Editing a nanobody against a putative pre-16S rRNA nuclease

A surface that mixes acidic, basic and aliphatic side chains poses a chemical problem: a binder has to cover the hydrocarbon without stripping water from charges it cannot pair. The site on this target, a putative bacterial pre-16S rRNA nuclease, was such a surface. All structures and outcomes described here came from computational prediction, and none was measured in an experiment.

Target sequence: MKRILGIDWGEKKMGVSVSDLLHITASGVGVFYGDKEEKMKKIGELIKKYDVEKIVLGLPISLSGKIENQGKMTLEIKDEIEERFKIKIELIDERFTSKISKDKFSYEKKKGLKIKQKKIEDDVSSAIIILNSYLSRLR

Starting nanobody sequence: DVQLVESGGGVVQPGGSLRLSCVASGYISSSDSMGWYRQAPGKEREKVAHILAYDYTTYADSAKGRFTISRDESKNTVYLQMNSLRPEDTAAYYCRALITSVAEEYWGQGTLVTVSS

Predicted structure:
Amino acid sequence: MKRILGIDWGEKKMGVSVSDLLHITASGVGVFYGDKEEKMKKIGELIKKYDVEKIVLGLPISLSGKIENQGKMTLEIKDEIEERFKIKIELIDERFTSKISKDKFSYEKKKGLKIKQKKIEDDVSSAIIILNSYLSRLR
Amino acid sequence: DVQLVESGGGVVQPGGSLRLSCVASGYISSSDSMGWYRQAPGKEREKVAHILAYDYTTYADSAKGRFTISRDESKNTVYLQMNSLRPEDTAAYYCRALITSVAEEYWGQGTLVTVSS
Repeated sequence: MKRILGIDWGEKKMGVSVSDLLHITASGVGVFYGDKEEKMKKIGELIKKYDVEKIVLGLPISLSGKIENQGKMTLEIKDEIEERFKIKIELIDERFTSKISKDKFSYEKKKGLKIKQKKIEDDVSSAIIILNSYLSRLR
Repeated sequence: DVQLVESGGGVVQPGGSLRLSCVASGYISSSDSMGWYRQAPGKEREKVAHILAYDYTTYADSAKGRFTISRDESKNTVYLQMNSLRPEDTAAYYCRALITSVAEEYWGQGTLVTVSS
């Protein structure tokens, strides 16, 4: 099987994660800074590097279900990625899965877990959470 | 495959209005991107309006405030309401669909809009 890429797109940066070949686990790839074109170029590079078949993109939605500016930007980015790279994109609603996963992750941090590895995970944690949310639905 | 058929074009005086329709013959979901593009003689095809997932709409600067894109999922139809038409709006107008499930782009044959006095 080919890999799945998880993306947390932001105006100034994007977090990226990647699945294993069995679609079981998500690992951090990095946080990439730049304007839209620089981030799009990086996405194209990562698609080729990891032989990606699908992108999973986090969609920020308010608790009321309303799409605000960050969500609107994400929808535009989805359309542009699909147009440029002809790759399937799955949107992940961030309202509840992100909050629940983040709370669980924060609780583990309070138990004195290793700090160095944790810092790296925090830099891309949203992208990992988004991709894991998708992968857990496959199981 | 999706087939797109545009209609509603015609000849109209400056300041007038037209409503374009684009009927799809294949499955189109609310998560798919639909849009209108136009091409005037001797010019490149350009975006006019998109309607994206969650019915989020975007417009080219030349269309903002005058044109409105909408869709009726139950009729597999996308509309472009064009108001306050100007001679520079004269073009062939094309419907475009970007289908997320297959990552494929589809185009209609176009409908002609002529704005002249």

Numbering runs sequentially along each chain and follows no antibody scheme. The target presented a helical face of Lys72, Leu75, Glu76, Lys78, Asp79, Glu82 and Glu83. Nearby lay the aliphatic Leu59, Ile61 and Ile67, and a loop of Lys86, Ile87 and Lys88 leading into a strand at Ile89. The nanobody met this surface with its three hypervariable loops, CDR1, CDR2 and CDR3. Each candidate was made from, and compared with, the best design so far, called the baseline.

1. The first candidate combined p.Ser31Asn in CDR1 with p.Thr100Ser in CDR3, and predicted binding was improved. Binder Ser31 had made a backbone hydrogen bond to target Lys78, which Asn31 only grazed. Binder Ser100 kept the hydrogen bonds that threonine had made to target Lys78 and Glu82, retaining the hydroxyl while shedding a methyl group. These contacts did not explain the gain, and neither edit could be credited alone. Both entered the baseline.

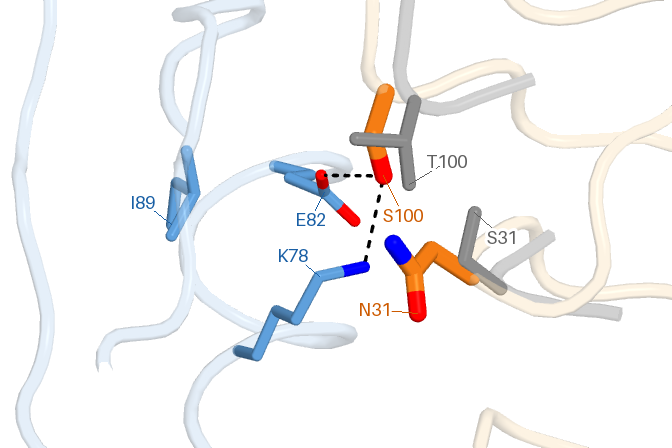
The edits p.Thr100Ser and p.Ser31Asn with target Lys78, Glu82 and Ile89; old side chains are gray, new ones orange and target residues blue. In every panel, a dashed line is a polar contact in that particular model; the text counts only contacts that most of the models share.

2. With p.Tyr54Phe in CDR2, the modelled interaction got stronger. The tyrosine had rested against target Leu59, Ile67 and Leu75, whereas the phenylalanine met Leu59, Ile61 and Ile67. A ring without a hydroxyl plausibly suited this aliphatic patch. Elsewhere, binder Ser100 gained a backbone-to-backbone hydrogen bond with target Ile89, while binder Ser33 lost its hydrogen bond to target Asp79 and binder Leu52 drew away from target Glu76. The edit was carried forward.

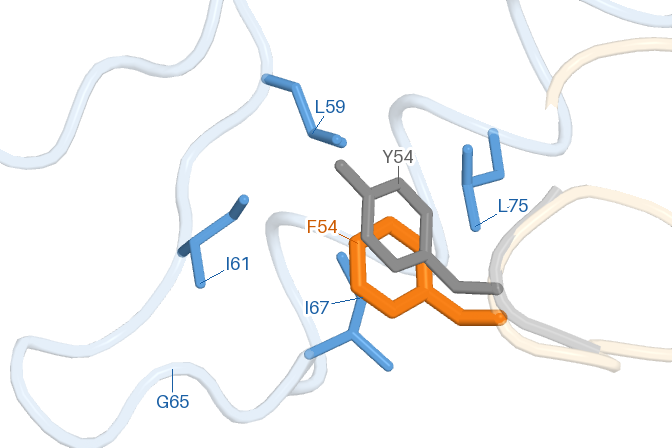
The edit p.Tyr54Phe with target Leu59, Ile61, Ile67 and Leu75.

3. A candidate pairing p.Leu52Asn in CDR2 with p.Val102Thr in CDR3 came out behind in the prediction. Binder Leu52 had lain against target Leu75 and Asp79. Asn52 hydrogen-bonded to Lys78 and Asp79 but gave up Leu75, and exposed hydrogen bonds may have been poor payment for a hydrophobic contact. Binder residue 102 only brushed target Lys88 in either form. Binder Arg96 also neared the like-charged target Lys86, while binder Glu105 left the like-charged target Glu83. The cause could not be assigned to one edit, and neither was kept.

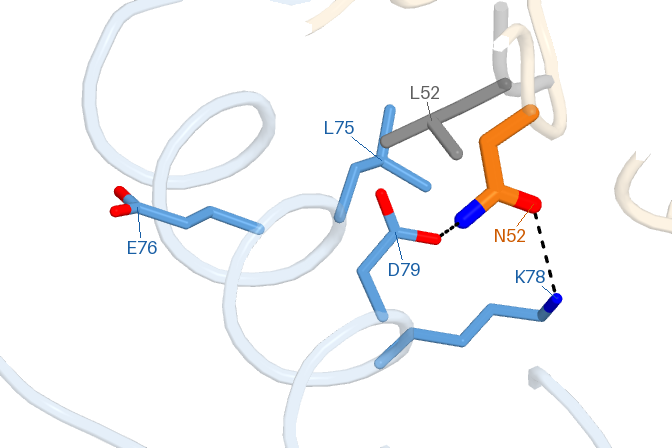
The edit p.Leu52Asn with target Leu75, Glu76, Lys78 and Asp79.

4. The edit p.Tyr56Phe in CDR2 was predicted to be strongly deleterious. Binder Tyr56 had nestled against target Lys72, Leu75 and Glu76 and hydrogen-bonded to Glu76. With phenylalanine, the nanobody could not be placed reliably on the target. Only a hydroxyl had been removed, so its bond to the glutamate was probably an important anchor. The baseline retained Tyr56.

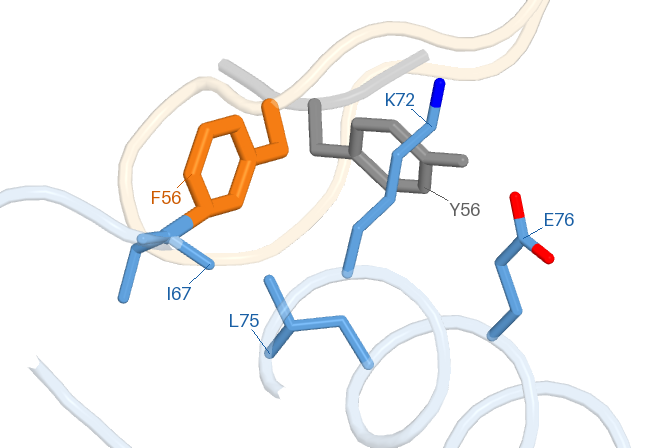
The edit p.Tyr56Phe with target Ile67, Lys72, Leu75 and Glu76.

5. For p.Ser100Arg in CDR3, the predicted effect was strongly negative. The serine had hydrogen-bonded to target Lys78 and Glu82 and paired its backbone with target Ile89, but the arginine variant gave no dependable complex. Arginine could in principle pair with Glu82, yet it may have been too long for the space and would have brought a positive charge near Lys78. Ser100 stayed.

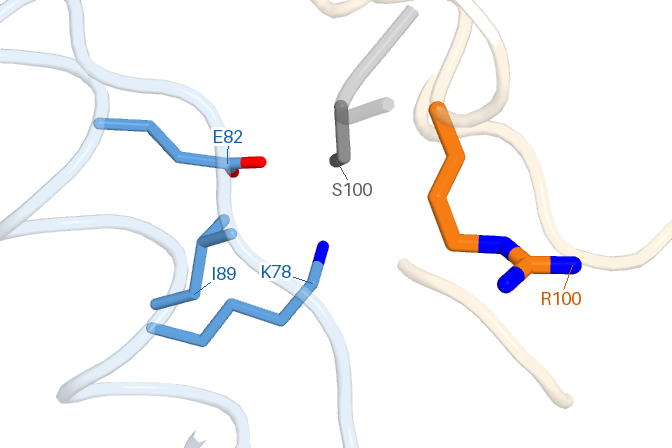
The edit p.Ser100Arg, laid onto the baseline's pose, with target Lys78, Glu82 and Ile89.

6. When p.Val102Glu and p.Ala103Pro were made together in CDR3, predicted binding was greatly reduced. Binder Val102 had scarcely reached target Lys88, while binder Ala103 sat against target Ile87 and Lys88. The variant's position was too uncertain for new contacts to be read. Proline restricts the backbone and may have distorted the loop, though the added charge could also have been responsible. Both edits were dropped.

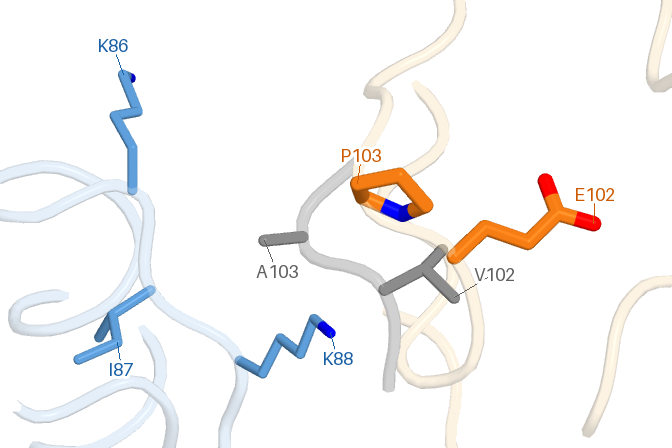
The edits p.Ala103Pro and p.Val102Glu, laid onto the baseline's pose, with target Lys86, Ile87 and Lys88.

7. Combining p.Leu52Ile in CDR2 with p.Arg96His in CDR3 made the modelled interaction much weaker. In the baseline, binder Leu52 touched target Leu75 and Asp79, and binder Arg96 formed a salt bridge with target Glu83. No trustworthy arrangement emerged for the variant. Isoleucine branches closer to the backbone than leucine, and histidine is shorter than arginine and mostly uncharged, so either edit could have disturbed the fit. The baseline stood.

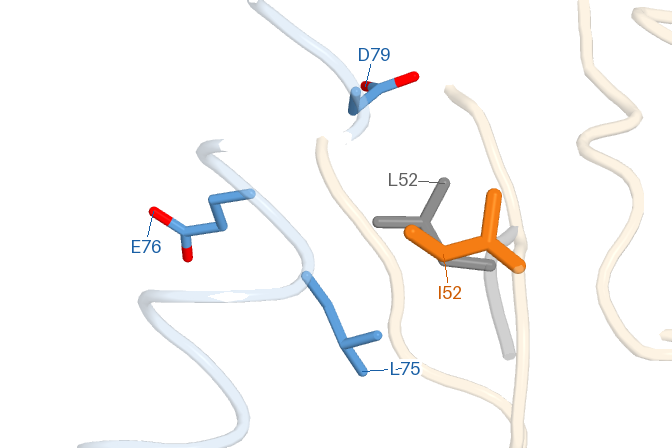
The edit p.Leu52Ile, laid onto the baseline's pose, with target Leu75, Glu76 and Asp79.

8. The candidate carrying p.Leu98Trp in CDR3 came out ahead in the prediction. The leucine had simply leaned on target Glu82. Tryptophan kept that contact, added a hydrogen bond to Glu82 and extended to target Lys86. An indole offers both an NH donor and a broad face for the hydrocarbon stems of charged side chains, which probably suited this spot. Binder Tyr37 and Arg96 lost their hydrogen bond and salt bridge, respectively, to target Glu83, and Arg96 approached Lys86, although binder Glu105 escaped its like-charge encounter with Glu83. Trp98 joined the baseline.

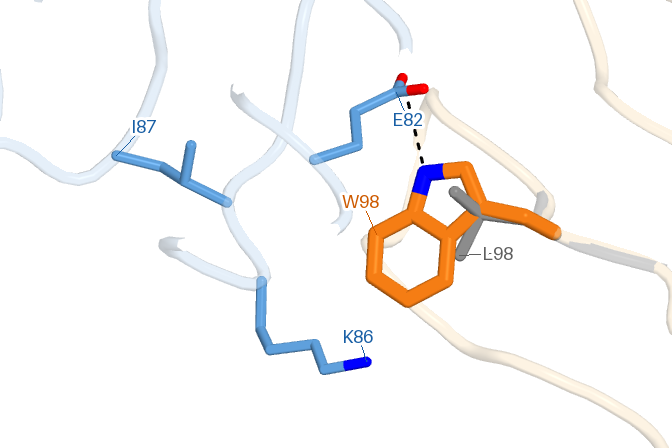
The edit p.Leu98Trp with target Glu82, Lys86 and Ile87.

9. Predicted binding was reduced by p.Ser101Gly in CDR3. Serine and glycine alike made only marginal contact with target Lys88, and binder Thr58 gained contact with target Glu76, so the contacts did not account for the loss. Glycine may have made the loop more flexible and costlier to order. The edit was not kept.

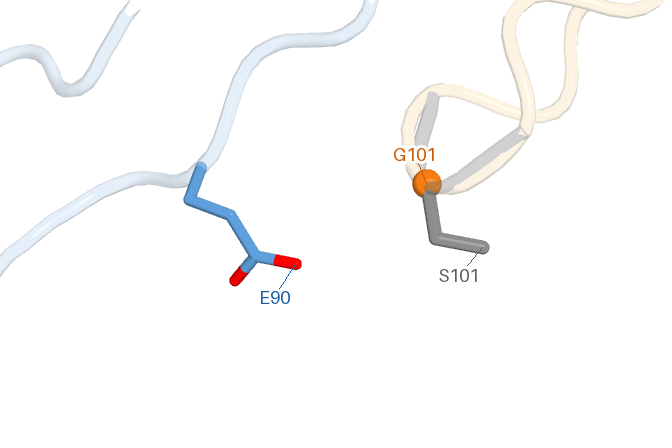
The edit p.Ser101Gly with target Glu90.

10. With p.Ala103Gln in CDR3, the candidate fell far behind in the prediction. The alanine's methyl group had fitted against target Ile87 and Lys88, whereas the glutamine variant could not be docked with confidence. There was probably little room for a longer, polar side chain, a reading also compatible with the proline-containing candidate 6. Ala103 remained.

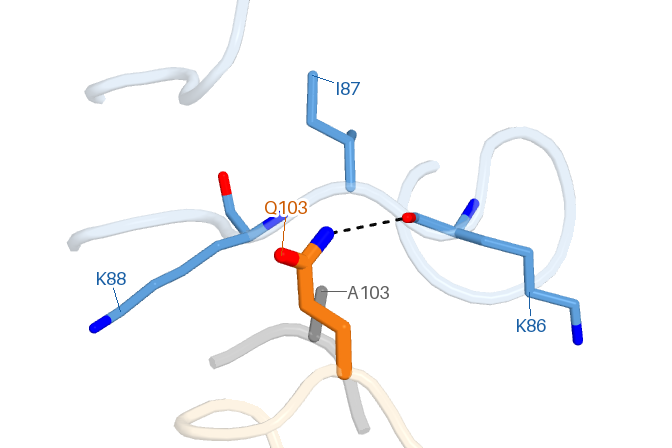
The edit p.Ala103Gln with target Lys86, Ile87 and Lys88.

11. The predicted effect of p.Arg96Thr in CDR3 was severely negative. Binder Arg96 had by then lost its salt bridge and sat near the like-charged target Lys86, yet replacing it left no well-defined complex. Its contacts did not explain this. The arginine may have supported the shape of CDR3 or complemented the acidic helix from a distance, either of which would also fit candidate 7. It was retained.

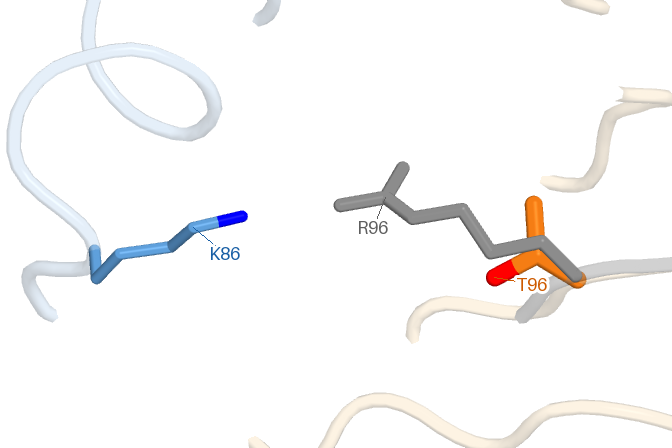
The edit p.Arg96Thr, laid onto the baseline's pose, with target Lys86.

12. The edit p.Phe54Tyr, which restored the original CDR2 residue, was predicted to be about neutral. Tyrosine kept the contacts with target Leu59 and Ile67 and lost the one with Ile61. This tempered the lesson of candidate 2: the patch accepted either ring, and the advantage of phenylalanine seemed to depend on the rest of the design. The baseline kept Phe54.

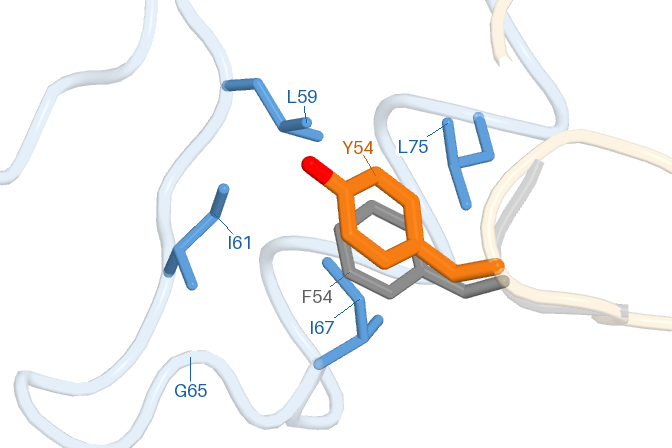
The edit p.Phe54Tyr with target Leu59, Ile61, Ile67 and Leu75.

13. When p.Phe54Tyr in CDR2 was joined by p.Trp98Gly in CDR3, the modelled interaction got far weaker. Binder Tyr54 covered target Leu59, Ile61 and Ile67 as phenylalanine had, but binder Gly98 made no lasting contact where tryptophan had engaged target Glu82 and Lys86. Binder Ala53 also lost target Leu75, while binder Thr58 gained target Glu76. Since p.Phe54Tyr alone had been about neutral, removing the indole was the likely cause. Neither edit was adopted.

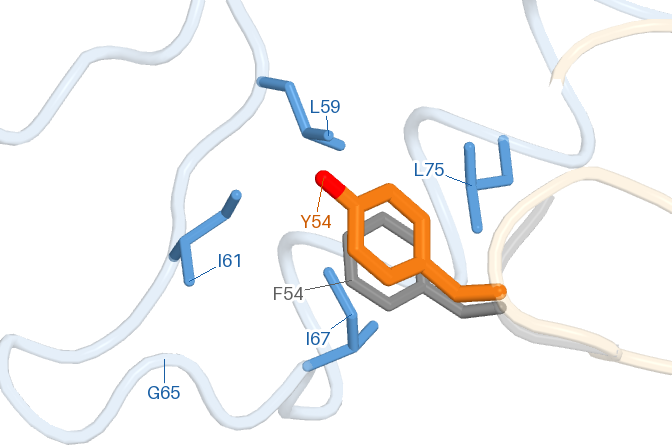
The edit p.Phe54Tyr with target Leu59, Ile61, Ile67 and Leu75.

14. The edit p.Thr58Ile in CDR2 was predicted to be deleterious. The threonine had only skimmed target Glu76 and Asp79. Isoleucine pressed against Glu76, and the binder's framework Lys47 gained a salt bridge with target Glu83. However, binder Ala53 lost target Leu75, and binder Ser100 lost its backbone bond to target Ile89. Hydrophobic bulk beside an acid may have shifted the nanobody at the expense of more useful contacts. Thr58 stayed.

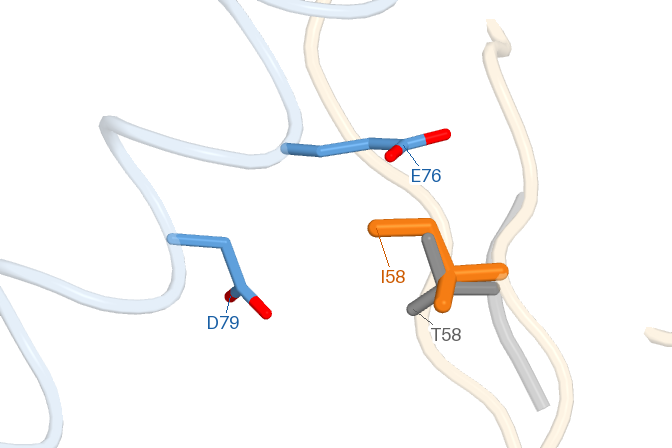
The edit p.Thr58Ile with target Glu76 and Asp79.

15. The candidate with p.Ala53Val in CDR2 came out behind in the prediction. Valine touched target Leu75 just as alanine had, but the neighbouring binder Phe54 lost contact with target Leu59. The branched side chain may have nudged that ring out of place. The baseline was left as it was.

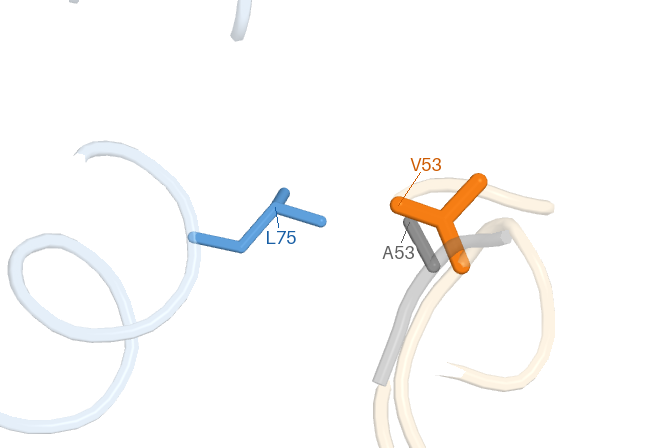
The edit p.Ala53Val with target Leu75.

16. With p.Leu52His in CDR2 and p.Ser100Leu in CDR3, predicted binding was sharply reduced. Binder Leu52 had contacted target Leu75 and Asp79, and binder Ser100 had bonded to target Lys78, Glu82 and Ile89. The variant yielded no credible placement. Histidine put a polar ring where an aliphatic group had been, and leucine put bulk in place of a hydroxyl, so either or both could have been responsible. Both were discarded.

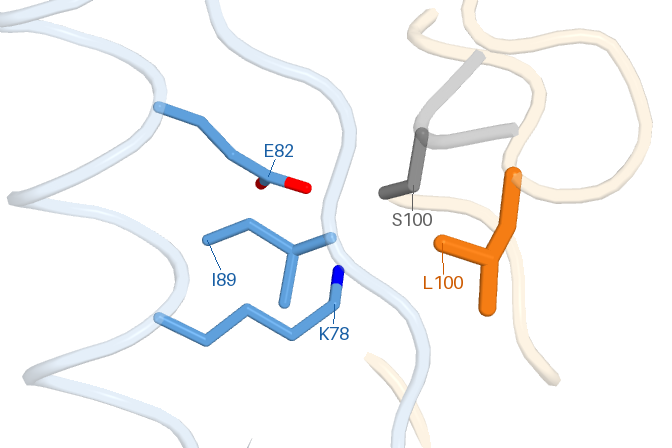
The edit p.Ser100Leu, laid onto the baseline's pose, with target Lys78, Glu82 and Ile89.

The best design overall was candidate 8, carrying p.Ser31Asn, p.Tyr54Phe, p.Leu98Trp and p.Thr100Ser. It came out far ahead of the starting nanobody in the prediction, although its modelled interface was only moderately confident.

Final nanobody sequence: DVQLVESGGGVVQPGGSLRLSCVASGYISSNDSMGWYRQAPGKEREKVAHILAFDYTTYADSAKGRFTISRDESKNTVYLQMNSLRPEDTAAYYCRAWISSVAEEYWGQGTLVTVSS

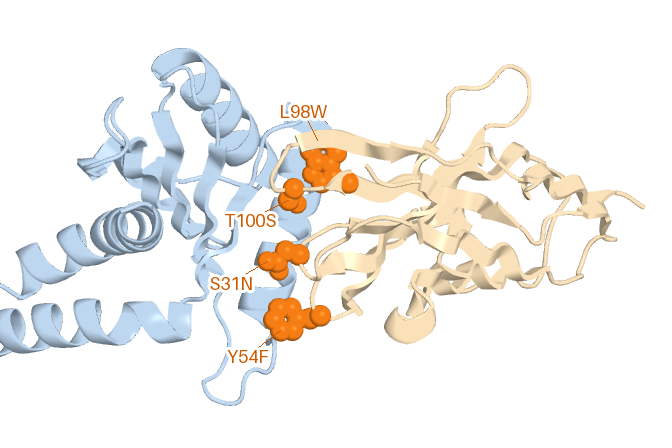
The whole final complex, with the target in pale blue, the binder in pale orange and the side chains that differ from the start as orange spheres.

For this target, the predictions favored an interface carried by CDR2 and CDR3. In CDR2, they favored an aromatic ring at binder position 54 on the target's Leu59, Ile61 and Ile67, a tyrosine at 56 to hydrogen-bond to target Glu76, and a small alanine at 53 against target Leu75. Leucine at 52 appeared to suit Leu75 too, although it was never changed alone. In CDR3, they favored tryptophan at 98 across target Glu82 and Lys86, a small hydroxyl side chain at 100 between target Lys78 and Glu82, and alanine at 103 against target Ile87 and Lys88. Arginine at 96 was also preferred, for reasons the contacts left unclear. Around this core, the final model had binder Asn31 bonding through its backbone to target Lys78, binder Lys47 and His50 engaging target Asp79, and binder Glu105 pairing with target Lys86.

The predictions disfavored extra bulk at binder positions 53, 58, 100 and 103, glycine at 98 or 101, and loss of the Tyr56 hydroxyl. Overall, they favored large rings where the target offered a surface to cover, hydrogen-bond donors beside its glutamates, and small side chains where the two proteins came close.